A nanobody against a NifU domain protein

The target is a nitrogen-fixing NifU domain protein from Geobacteraceae, possibly just one domain of it.

Target sequence: MAELFSTKIWDHARNPRNRGFLKDADVLVQAGDPDKGDALLYLLKIEAEQVLDARFLARGSATAVAASSVATELAIGKSLDEVLAIRHGAIAAALGGLPEDKMHCCQMAVSALHAAVQQYRGTAEEADTRLATGLGARG

The site spans strands carrying Leu28, Gln30, Leu41 and Leu57, loops carrying Phe21 and Pro34, and a helical stretch from Gln119 to Glu126. The binder is a 113-residue nanobody, numbered sequentially rather than by an antibody scheme.

Starting binder: EVQLVESGGGVVQPGGSLRLSCVASRITVSTLSIAWYRQTPGNQRDWLATILVVFSDVYADSVKGRFTVSRDNAKNTVYLQMNSLRPEDTALYYCRDMQNGYWGQGTLVTVSS

Co-folded model of the target and the binder:
């Protein structure tokens, strides 16, 4: 039987870009459902509002690995606002299209990238708020 | 308030062992990635190991094979088991919640030569 997946999916699944741990990551986001077999970990290094490096770890399907490989490639070198503008269709297009029942992998990858940016920005805002309120005359 | 508290540091001879604990309050360690770092005076904190939730634990090359991370969810605690200790392992050891950015206050390990 012919493969359902493009050669780009197989390339990214067998030769994933940026797979690995990023020890100096500024933010770490978990994605996927370990009870369903797909689990992803995205790690981003962020400096001056830009993604300097992005890595992922994966346990799951070929399409989950391939989507994460592309997601990290799209994110590196981008500003945080540009990362927030990435949509799952961009990942699917880079992979040469996916079957509709596998599009969830691209959606999960984008959601993880967006969550990482939001977590990074929220942590910075929380630190500023704690400094402003933690030194105040509370209690 | 969320806290991470390290303990178990002390003085040990070269070749000895110590087990450090990182006890969390108001946050559940079973769903967290927790990393261990160490720092010597005048230097940046060095990453040592990270215990992950659904992935294999990760170690720095300098400690691989000597240090092991583990967790005890009933005690809400992460451990760093340190074996075959060397004088260069002398440092202040910290744990860090990698998802929320919290740091512990540190526990001192001294390996006398």
């Amino acid at each position: 039987m012919a493969e359902l997946f493009s050669t780009k999916i197989w390339d990214h699944a067998r030769n994933p870009r940026n797979r690995g741990f990023l020890k100096d990551a500024d933010v770490l986001v978990q994605a996927g459902d370990p009870d369903k077999g797909d689990a992803l970990l995205y790690l981003l290094k962020i400096e001056a509002e830009q993604v300097l490096d992005a890595r992922f770890l994966a346990r799951g399907s070929a399409t989950a690995v391939a989507a994460s490989s592309v997601a990290t490639e799209l994110a590196i070198g981008k500003s945080l606002d540009e990362v927030l503008a990435i949509r799952h269709g961009a990942i699917a297009a880079a992979l040469g299209g996916l079957p509709e029942d596998k599009m969830h992998c691209c959606q999960m990858a984008v959601s993880a990238l967006h969550a990482a940016v939001q977590q990074y920005r929220g942590t910075a805002e929380e630190a500023d708020t704690r400094l402003a309120t933690g030194l105040g005359a509370r209690g | 308030e969320v806290q991470l508290v390290e303990s178990g540091g002390g003085v040990v001879q070269p070749g000895g062992s110590l087990r450090l604990s990182c006890v969390a309050s108001r946050i559940t360690v079973s769903t967290l990635s927790i990393a261990w770092y160490r720092q010597t005076p005048g230097n940046q904190r060095d990453w040592l190991a990270t215990i992950l939730v659904v992935f294999s634990d990760v170690y720095a090359d300098s400690v691989k094979g000597r240090f092991t991370v583990s967790r005890d969810n009933a005690k809400n605690t992460v451990y760093l088991q340190m074996n075959s200790l060397r004088p260069e392992d002398t440092a202040l050891y910290y744990c860090r919640d990698m998802q929320n950015g919290y740091w512990g206050q540190g526990t001192l390990v001294t390996v006398s030569s």

All structures and binding outcomes here are computer predictions, not measurements. Each round makes replacements in the parent sequence, the binder's best version so far, and is compared with it.

Round 1 tries S33V in CDR1, where serine rests against the target's Leu28. Introduce it and what you get is no real shift in predicted binding. Valine keeps that contact, and the binder's Thr31 gains a backbone hydrogen bond to the target's Gln30. Either small side chain seems to fit, and the parent stays.

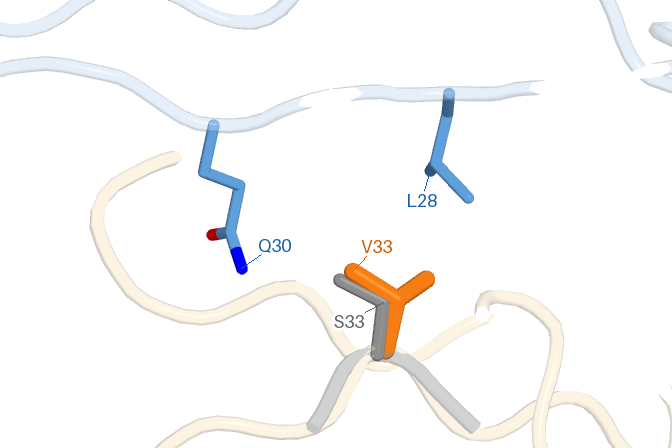
S33V beside the target's Leu28 and Gln30, with the old side chain gray, the new one orange and target residues blue. Dashes in these pictures mark polar contacts in a single prediction; the text counts only contacts that most of the models share.

Round 2 makes L52I+F55H in CDR2. Leu52 touches the target's Phe21 and Leu41, while Phe55 lies against its Leu40, Leu41 and Leu57 through Arg59. On the matter of this pair, predicted binding suffers badly. No reliable pose emerges. Polar histidine may suit this greasy patch poorly, though isoleucine could share the blame.

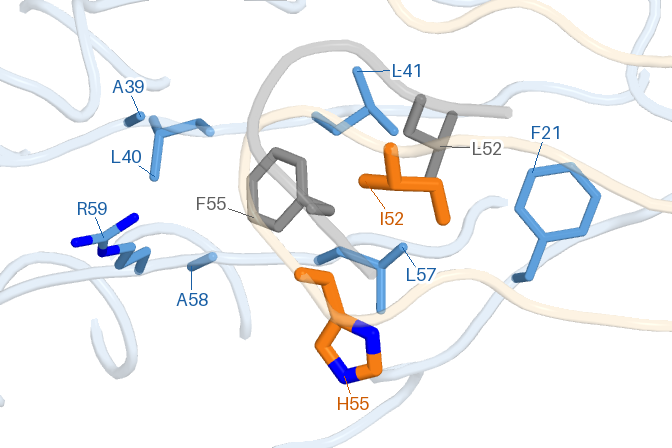
L52I+F55H with the target's Phe21, Leu41 and Leu57.

Round 3, L52I+V53A+F55Y+Q99L, revisits those positions and adds Val53, which touches the target's Gln30, and Gln99, which has a backbone hydrogen bond to its Gln119. If these are introduced, binding is expected to weaken sharply. The binder again cannot be placed with confidence, so no contacts explain the loss.

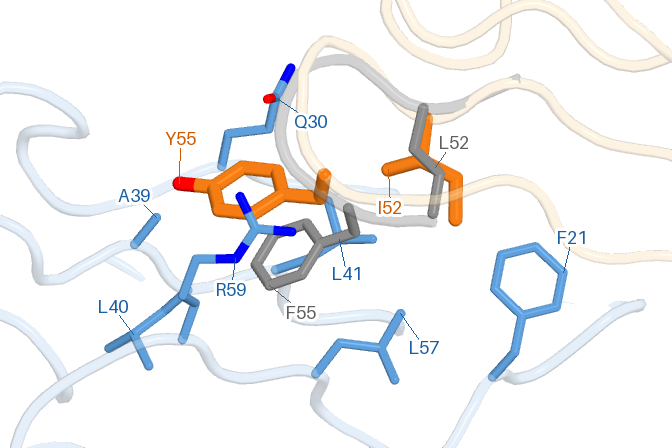
L52I and F55Y, overlaid on the parent's pose, with the target's Phe21, Leu41 and Leu57.

Round 4 tries V54W. This CDR2 valine touches the target's Pro34 and Ala39 and makes a backbone hydrogen bond to its Arg59. Introduce tryptophan and you get a large improvement in predicted binding. It keeps those contacts and also reaches the target's Gln30, Leu40 and Leu41, probably covering nonpolar surface that valine was too short to bury. The binder's Thr31, Val53 and Arg96 gain contacts too. This becomes the parent sequence.

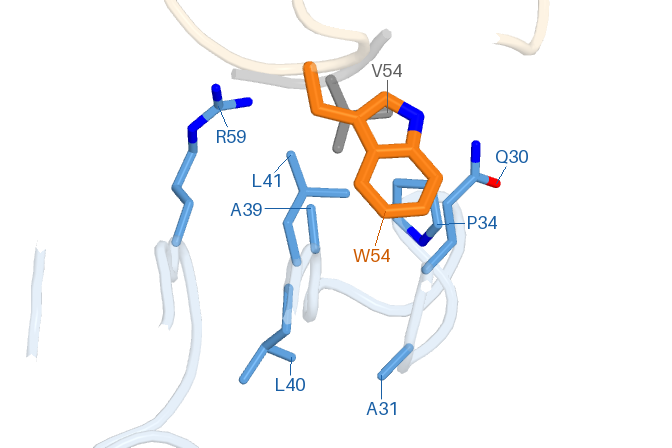
V54W among the target's Gln30, Pro34, Ala39, Leu40 and Leu41.

Round 5 is S33P+G101R. Ser33 sits on the target's Leu28, and Gly101 in CDR3 grazes its Thr123. With this pair, predicted binding suffers. Arg101 hydrogen-bonds to the target's Thr123 and the backbone of its Asp26 and Tyr120. However, the binder's Trp54 loses the target's Leu40 and Leu41, which may outweigh those gains.

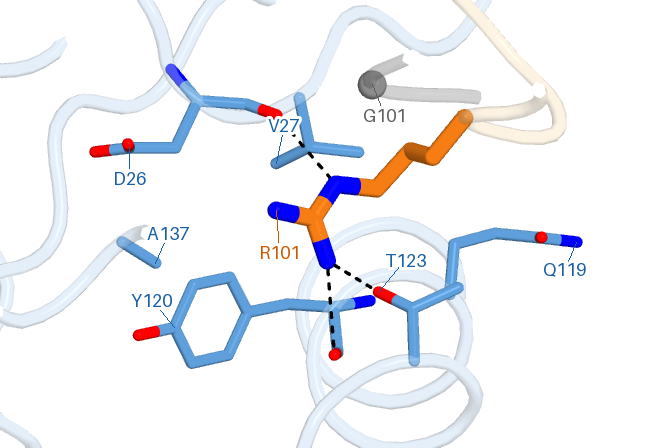
G101R with the target's Asp26, Val27, Tyr120 and Thr123.

Round 6 makes V53S+R96T+N100Q+G101R. Val53 touches the target's Gln30 and Leu41, Arg96 hydrogen-bonds to the backbone of its Ala25 and Asp26, and Asn100 and Gly101 lie by its Thr123. If these go in, modelled binding weakens greatly. The pose shifts, and although Ser53 bonds to the target's Gln30, Thr96 and Gln100 hold nothing steadily and Trp54 slips off the leucines. Threonine is probably too short to replace arginine's bonds.

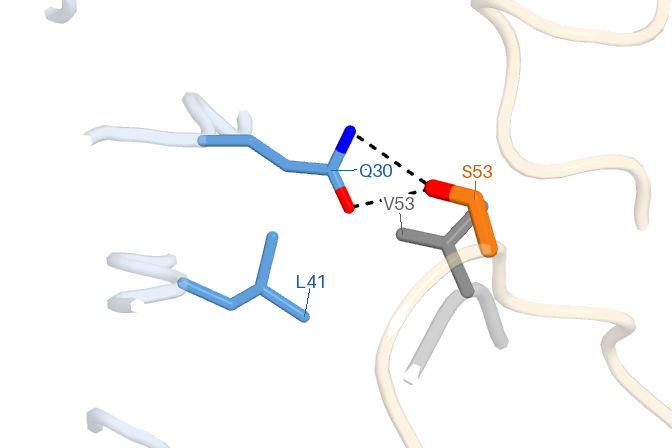
V53S beside the target's Gln30 and Leu41.

Round 7 is V58I+R96P+G101S+Y102L. Val58 touches the target's Phe21, Arg96 holds its backbone, and Gly101 and Tyr102 brush its Thr123 and Glu126, respectively. Introduce these and the result is a steep decline in predicted binding, with no dependable pose. Proline cannot donate arginine's hydrogen bonds, which is one possible cause.

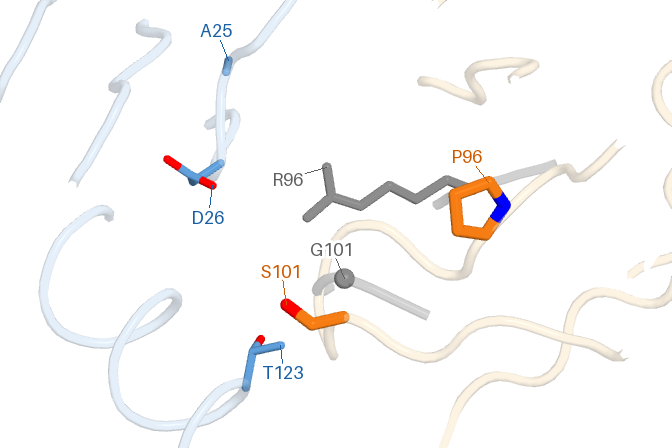
R96P and G101S, overlaid on the parent's pose, with the target's Ala25, Asp26 and Thr123.

Round 8 tries T31R+W54V+S56P+Q99N. Thr31 and Gln99 now hydrogen-bond to the target's Gln30, Trp54 spans its Pro34 to Leu41 patch, and Ser56 has no lasting partner. As for this set, computed binding suffers heavily. Val54 keeps only the target's Pro34 and the Arg59 bond, so reversing round 4 likely explains much of the loss.

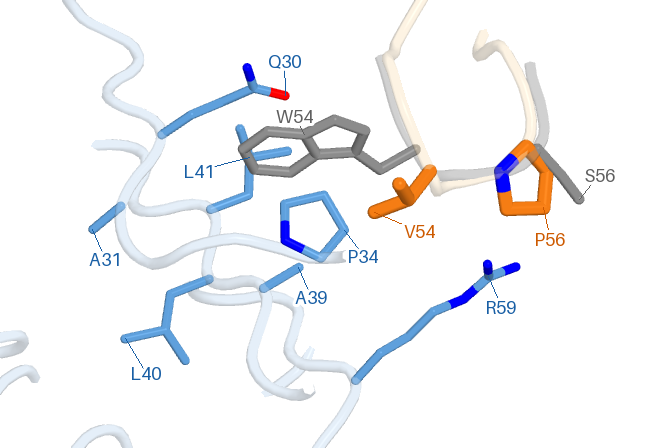
W54V and S56P with the target's Pro34, Leu41 and Arg59.

Round 9, T28S+W54V+S56G+Q99N, alters the same Trp54, Ser56 and Gln99, plus the binder's Thr28, which has no steady contact. If these are introduced, binding is predicted to fall far. Val54 reaches only the target's Ala39 and Arg59, and Asn99 hardly engages. Both shorter side chains seem to leave surface uncovered.

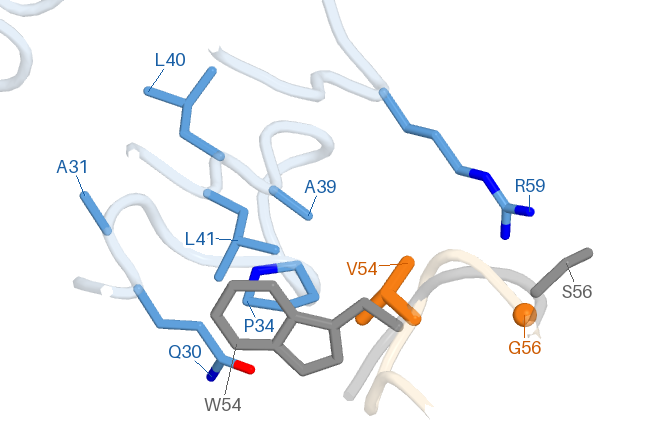
W54V and S56G with the target's Ala39, Leu41 and Arg59.

Round 10 makes V53Y alone, where valine lies against the target's Gln30 and Leu41. Introduce it and you get a large decline in modelled binding. Tyrosine only skims Gln30 and loses Leu41, suggesting that a bulky ring fits poorly here, even next door to where one helped.

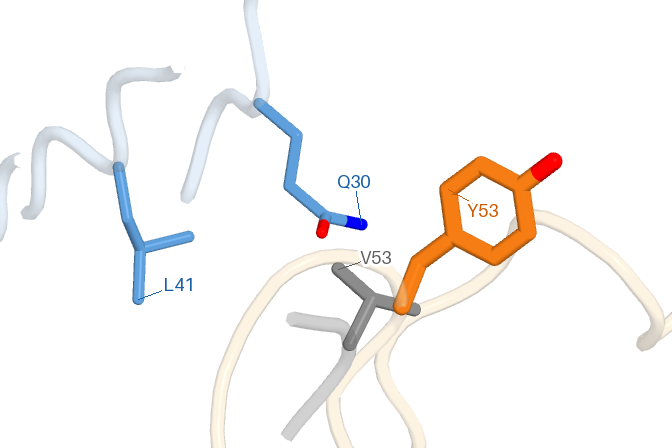
V53Y beside the target's Gln30 and Leu41.

Round 11 is W54V+S56D, replacing the broadly packed tryptophan and the serine that lacks a partner. On the matter of this pair, predicted binding suffers severely. Val54 makes only glancing contact, Asp56 finds nothing, and the binder's Met98 loses its backbone bond to the target's Leu28. The missing ring is again the likely cause.

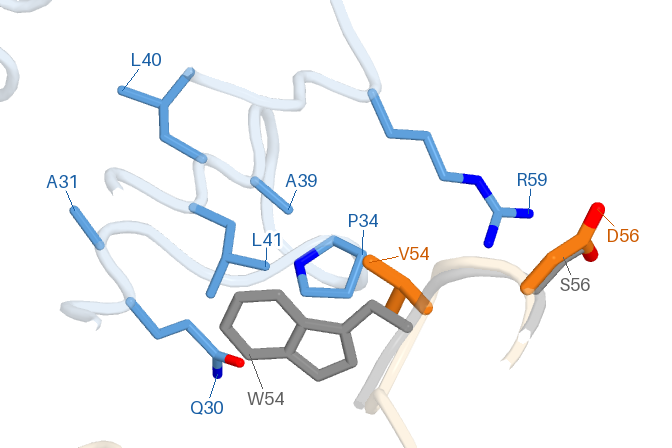
W54V+S56D with the target's Pro34, Ala39 and Arg59.

Round 12 makes S33W+W54S+F55L+N100Y. Ser33 touches the target's Leu28, Trp54 and Phe55 flank its Leu41, and Asn100 has a backbone bond to its Thr123. If these go in, binding is expected to weaken drastically. No convincing pose remains, plausibly because both CDR2 rings are gone.

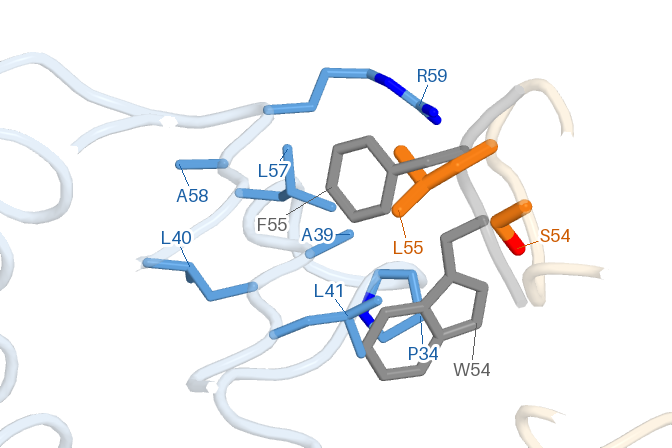
W54S and F55L, overlaid on the parent's pose, with the target's Pro34, Leu41 and Leu57.

Round 13 tests S33P alone, at the serine on the target's Leu28. Introduce it and what follows is a large drop in predicted binding. Proline keeps that contact, but the binder's Val53 and Trp54 lose the target's Leu41, as in round 5. Its rigid backbone may disturb how neighbouring CDR2 sits, and the milder loss in round 5 suggests Arg101 partly compensated.

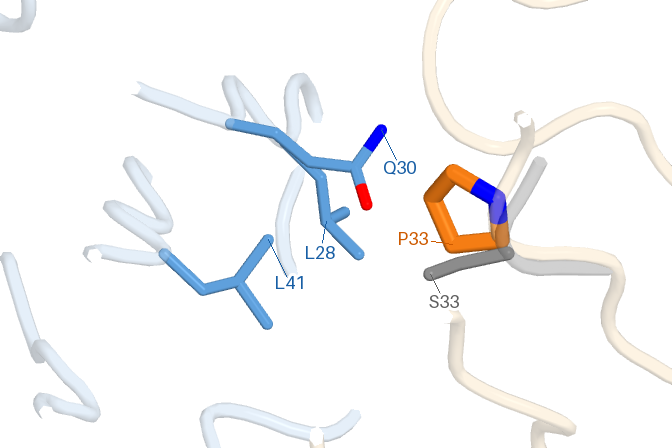
S33P with the target's Leu28, Gln30 and Leu41.

Round 14 tries V53I+V58H+Q99R+G101R. On the target, Val53 touches Gln30 and Leu41, Val58 touches Phe21, Gln99 touches Leu28 and Gln30, and Gly101 grazes Thr123. For this combination, predicted binding improves. Ile53 stays on the target's Gln30 and His58 on its Phe21, while Arg99 makes a backbone bond to its Gln119 and Arg101 leans on its Tyr120. A better hold on the helix may help, though no single replacement can be credited. All four enter the parent sequence.

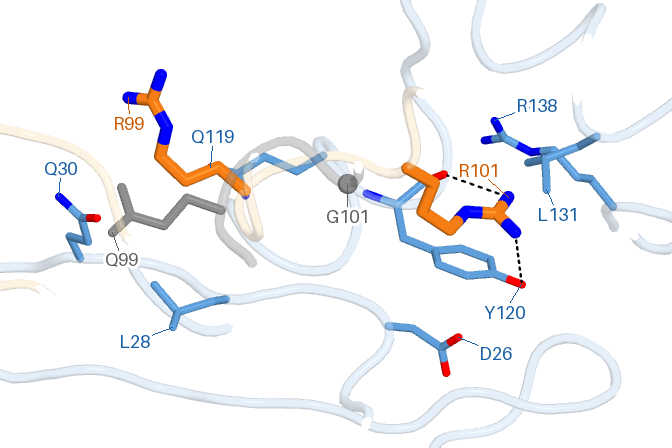
Q99R and G101R with the target's Leu28, Gln119 and Tyr120.

Round 15 is T31S+S33P. Both old residues have backbone hydrogen bonds to the target's Gln30, and Ser33 also touches its Leu28. If the pair is introduced, computed binding weakens greatly. Both bonds vanish, as do those of the binder's Arg96. Proline has no backbone NH to donate, which may contribute.

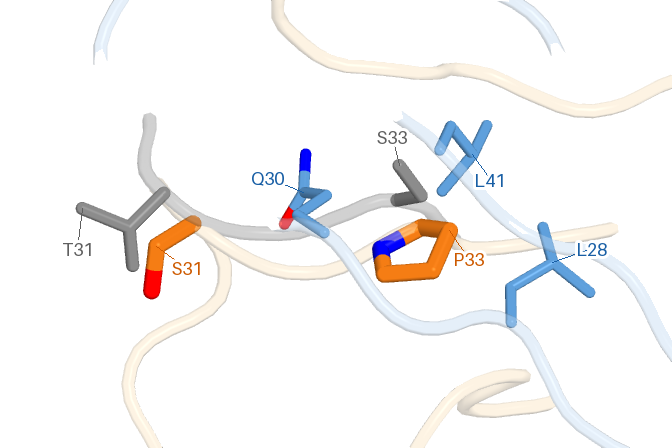
T31S+S33P with the target's Leu28 and Gln30.

Round 16 makes T31F+F55M+R96S+R101Q. The old residues meet, in order, the target's Gln30, its Leu41 and Leu57 patch, its Ala25 and Asp26 backbone, and its Tyr120. Introduce these and you get a steep decline in predicted binding. The binder adopts a different pose, with Met55 keeping only the target's Leu57, Ser96 bonding to its Gln119 and Gln101 touching its Ala115. Probably too many anchors go at once.

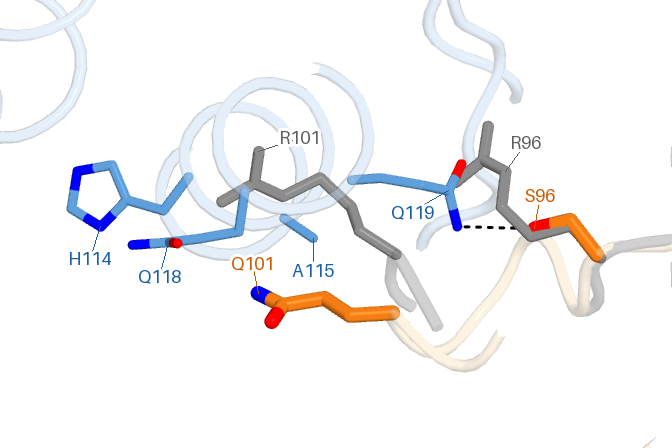
R96S and R101Q, with the old binder overlaid on the new pose, near the target's Ala115 and Gln119.

Round 17 tries T50A+N100Y. Thr50 touches the target's Phe21, and Asn100 scarcely reaches its Asp26. With these two, modelled binding improves. Ala50 keeps its contact, Tyr100 packs against the target's Gln119, and the binder's Tyr37 and Phe55 pick up the target's Asp24 and Ala39, respectively. The added ring or a closer fit around alanine could be responsible. Both replacements join the parent sequence.

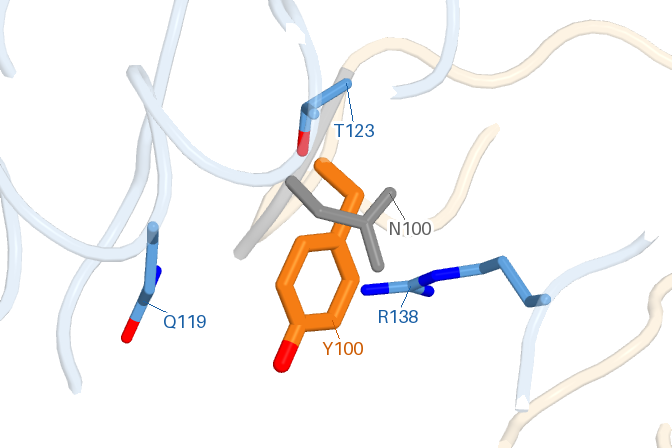
N100Y with the target's Gln119 and Thr123.

Round 18 is L32F+S33D+Y100H+Y102S. On the target, Leu32 brushes Gln30, Ser33 touches Leu28, Tyr100 touches Gln119, and Tyr102 lies on Thr123 and hydrogen-bonds to Glu126. If these are introduced, binding is predicted to weaken sharply. Asp33 and His100 form new hydrogen bonds, but Phe32 and Ser102 have no steady contact. The bonds apparently cannot repay the tyrosines' lost packing.

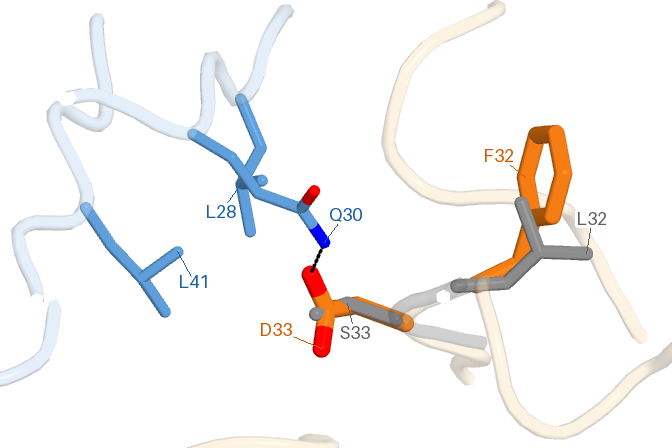
L32F and S33D with the target's Leu28, Gln30 and Leu41.

The best design overall comes from round 17 and carries T50A+V53I+V54W+V58H+Q99R+N100Y+G101R. It has a confidently modelled interface and is predicted to bind far better than the start.

Final binder: EVQLVESGGGVVQPGGSLRLSCVASRITVSTLSIAWYRQTPGNQRDWLAAILIWFSDHYADSVKGRFTVSRDNAKNTVYLQMNSLRPEDTALYYCRDMRYRYWGQGTLVTVSS

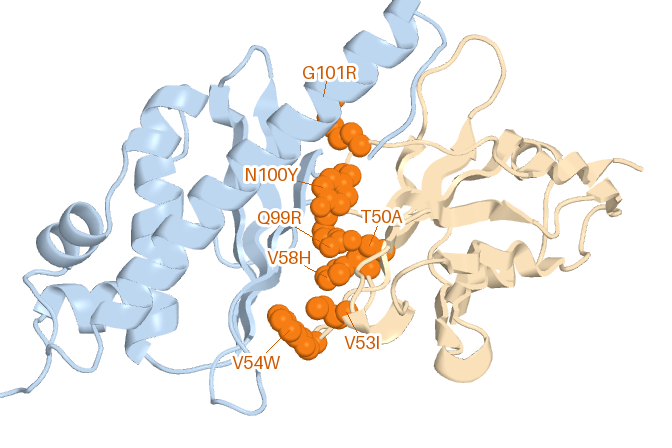
The final complex, with the target pale blue, the binder pale orange and side chains that differ from the start as orange spheres.

The predictions favor a binder that covers the target's nonpolar patch around Leu41 with large rings. Tryptophan at binder position 54 has the clearest support, alongside Phe55, Leu52 and a compact aliphatic residue at 53. A small serine or valine at 33 suits the target's Leu28, and the binder's Trp47, Ala50 and His58 surround the target's Phe21.

In CDR3 they favor Arg96 for bonding to the target's backbone, Met98 against its Leu28, and long or aromatic side chains at 99 through 102 along its helix, though these were only changed in combination. They disfavor proline at 33, tyrosine at 53 and a small residue at 54, and every variant that replaces Phe55 or Arg96 is predicted to bind far worse.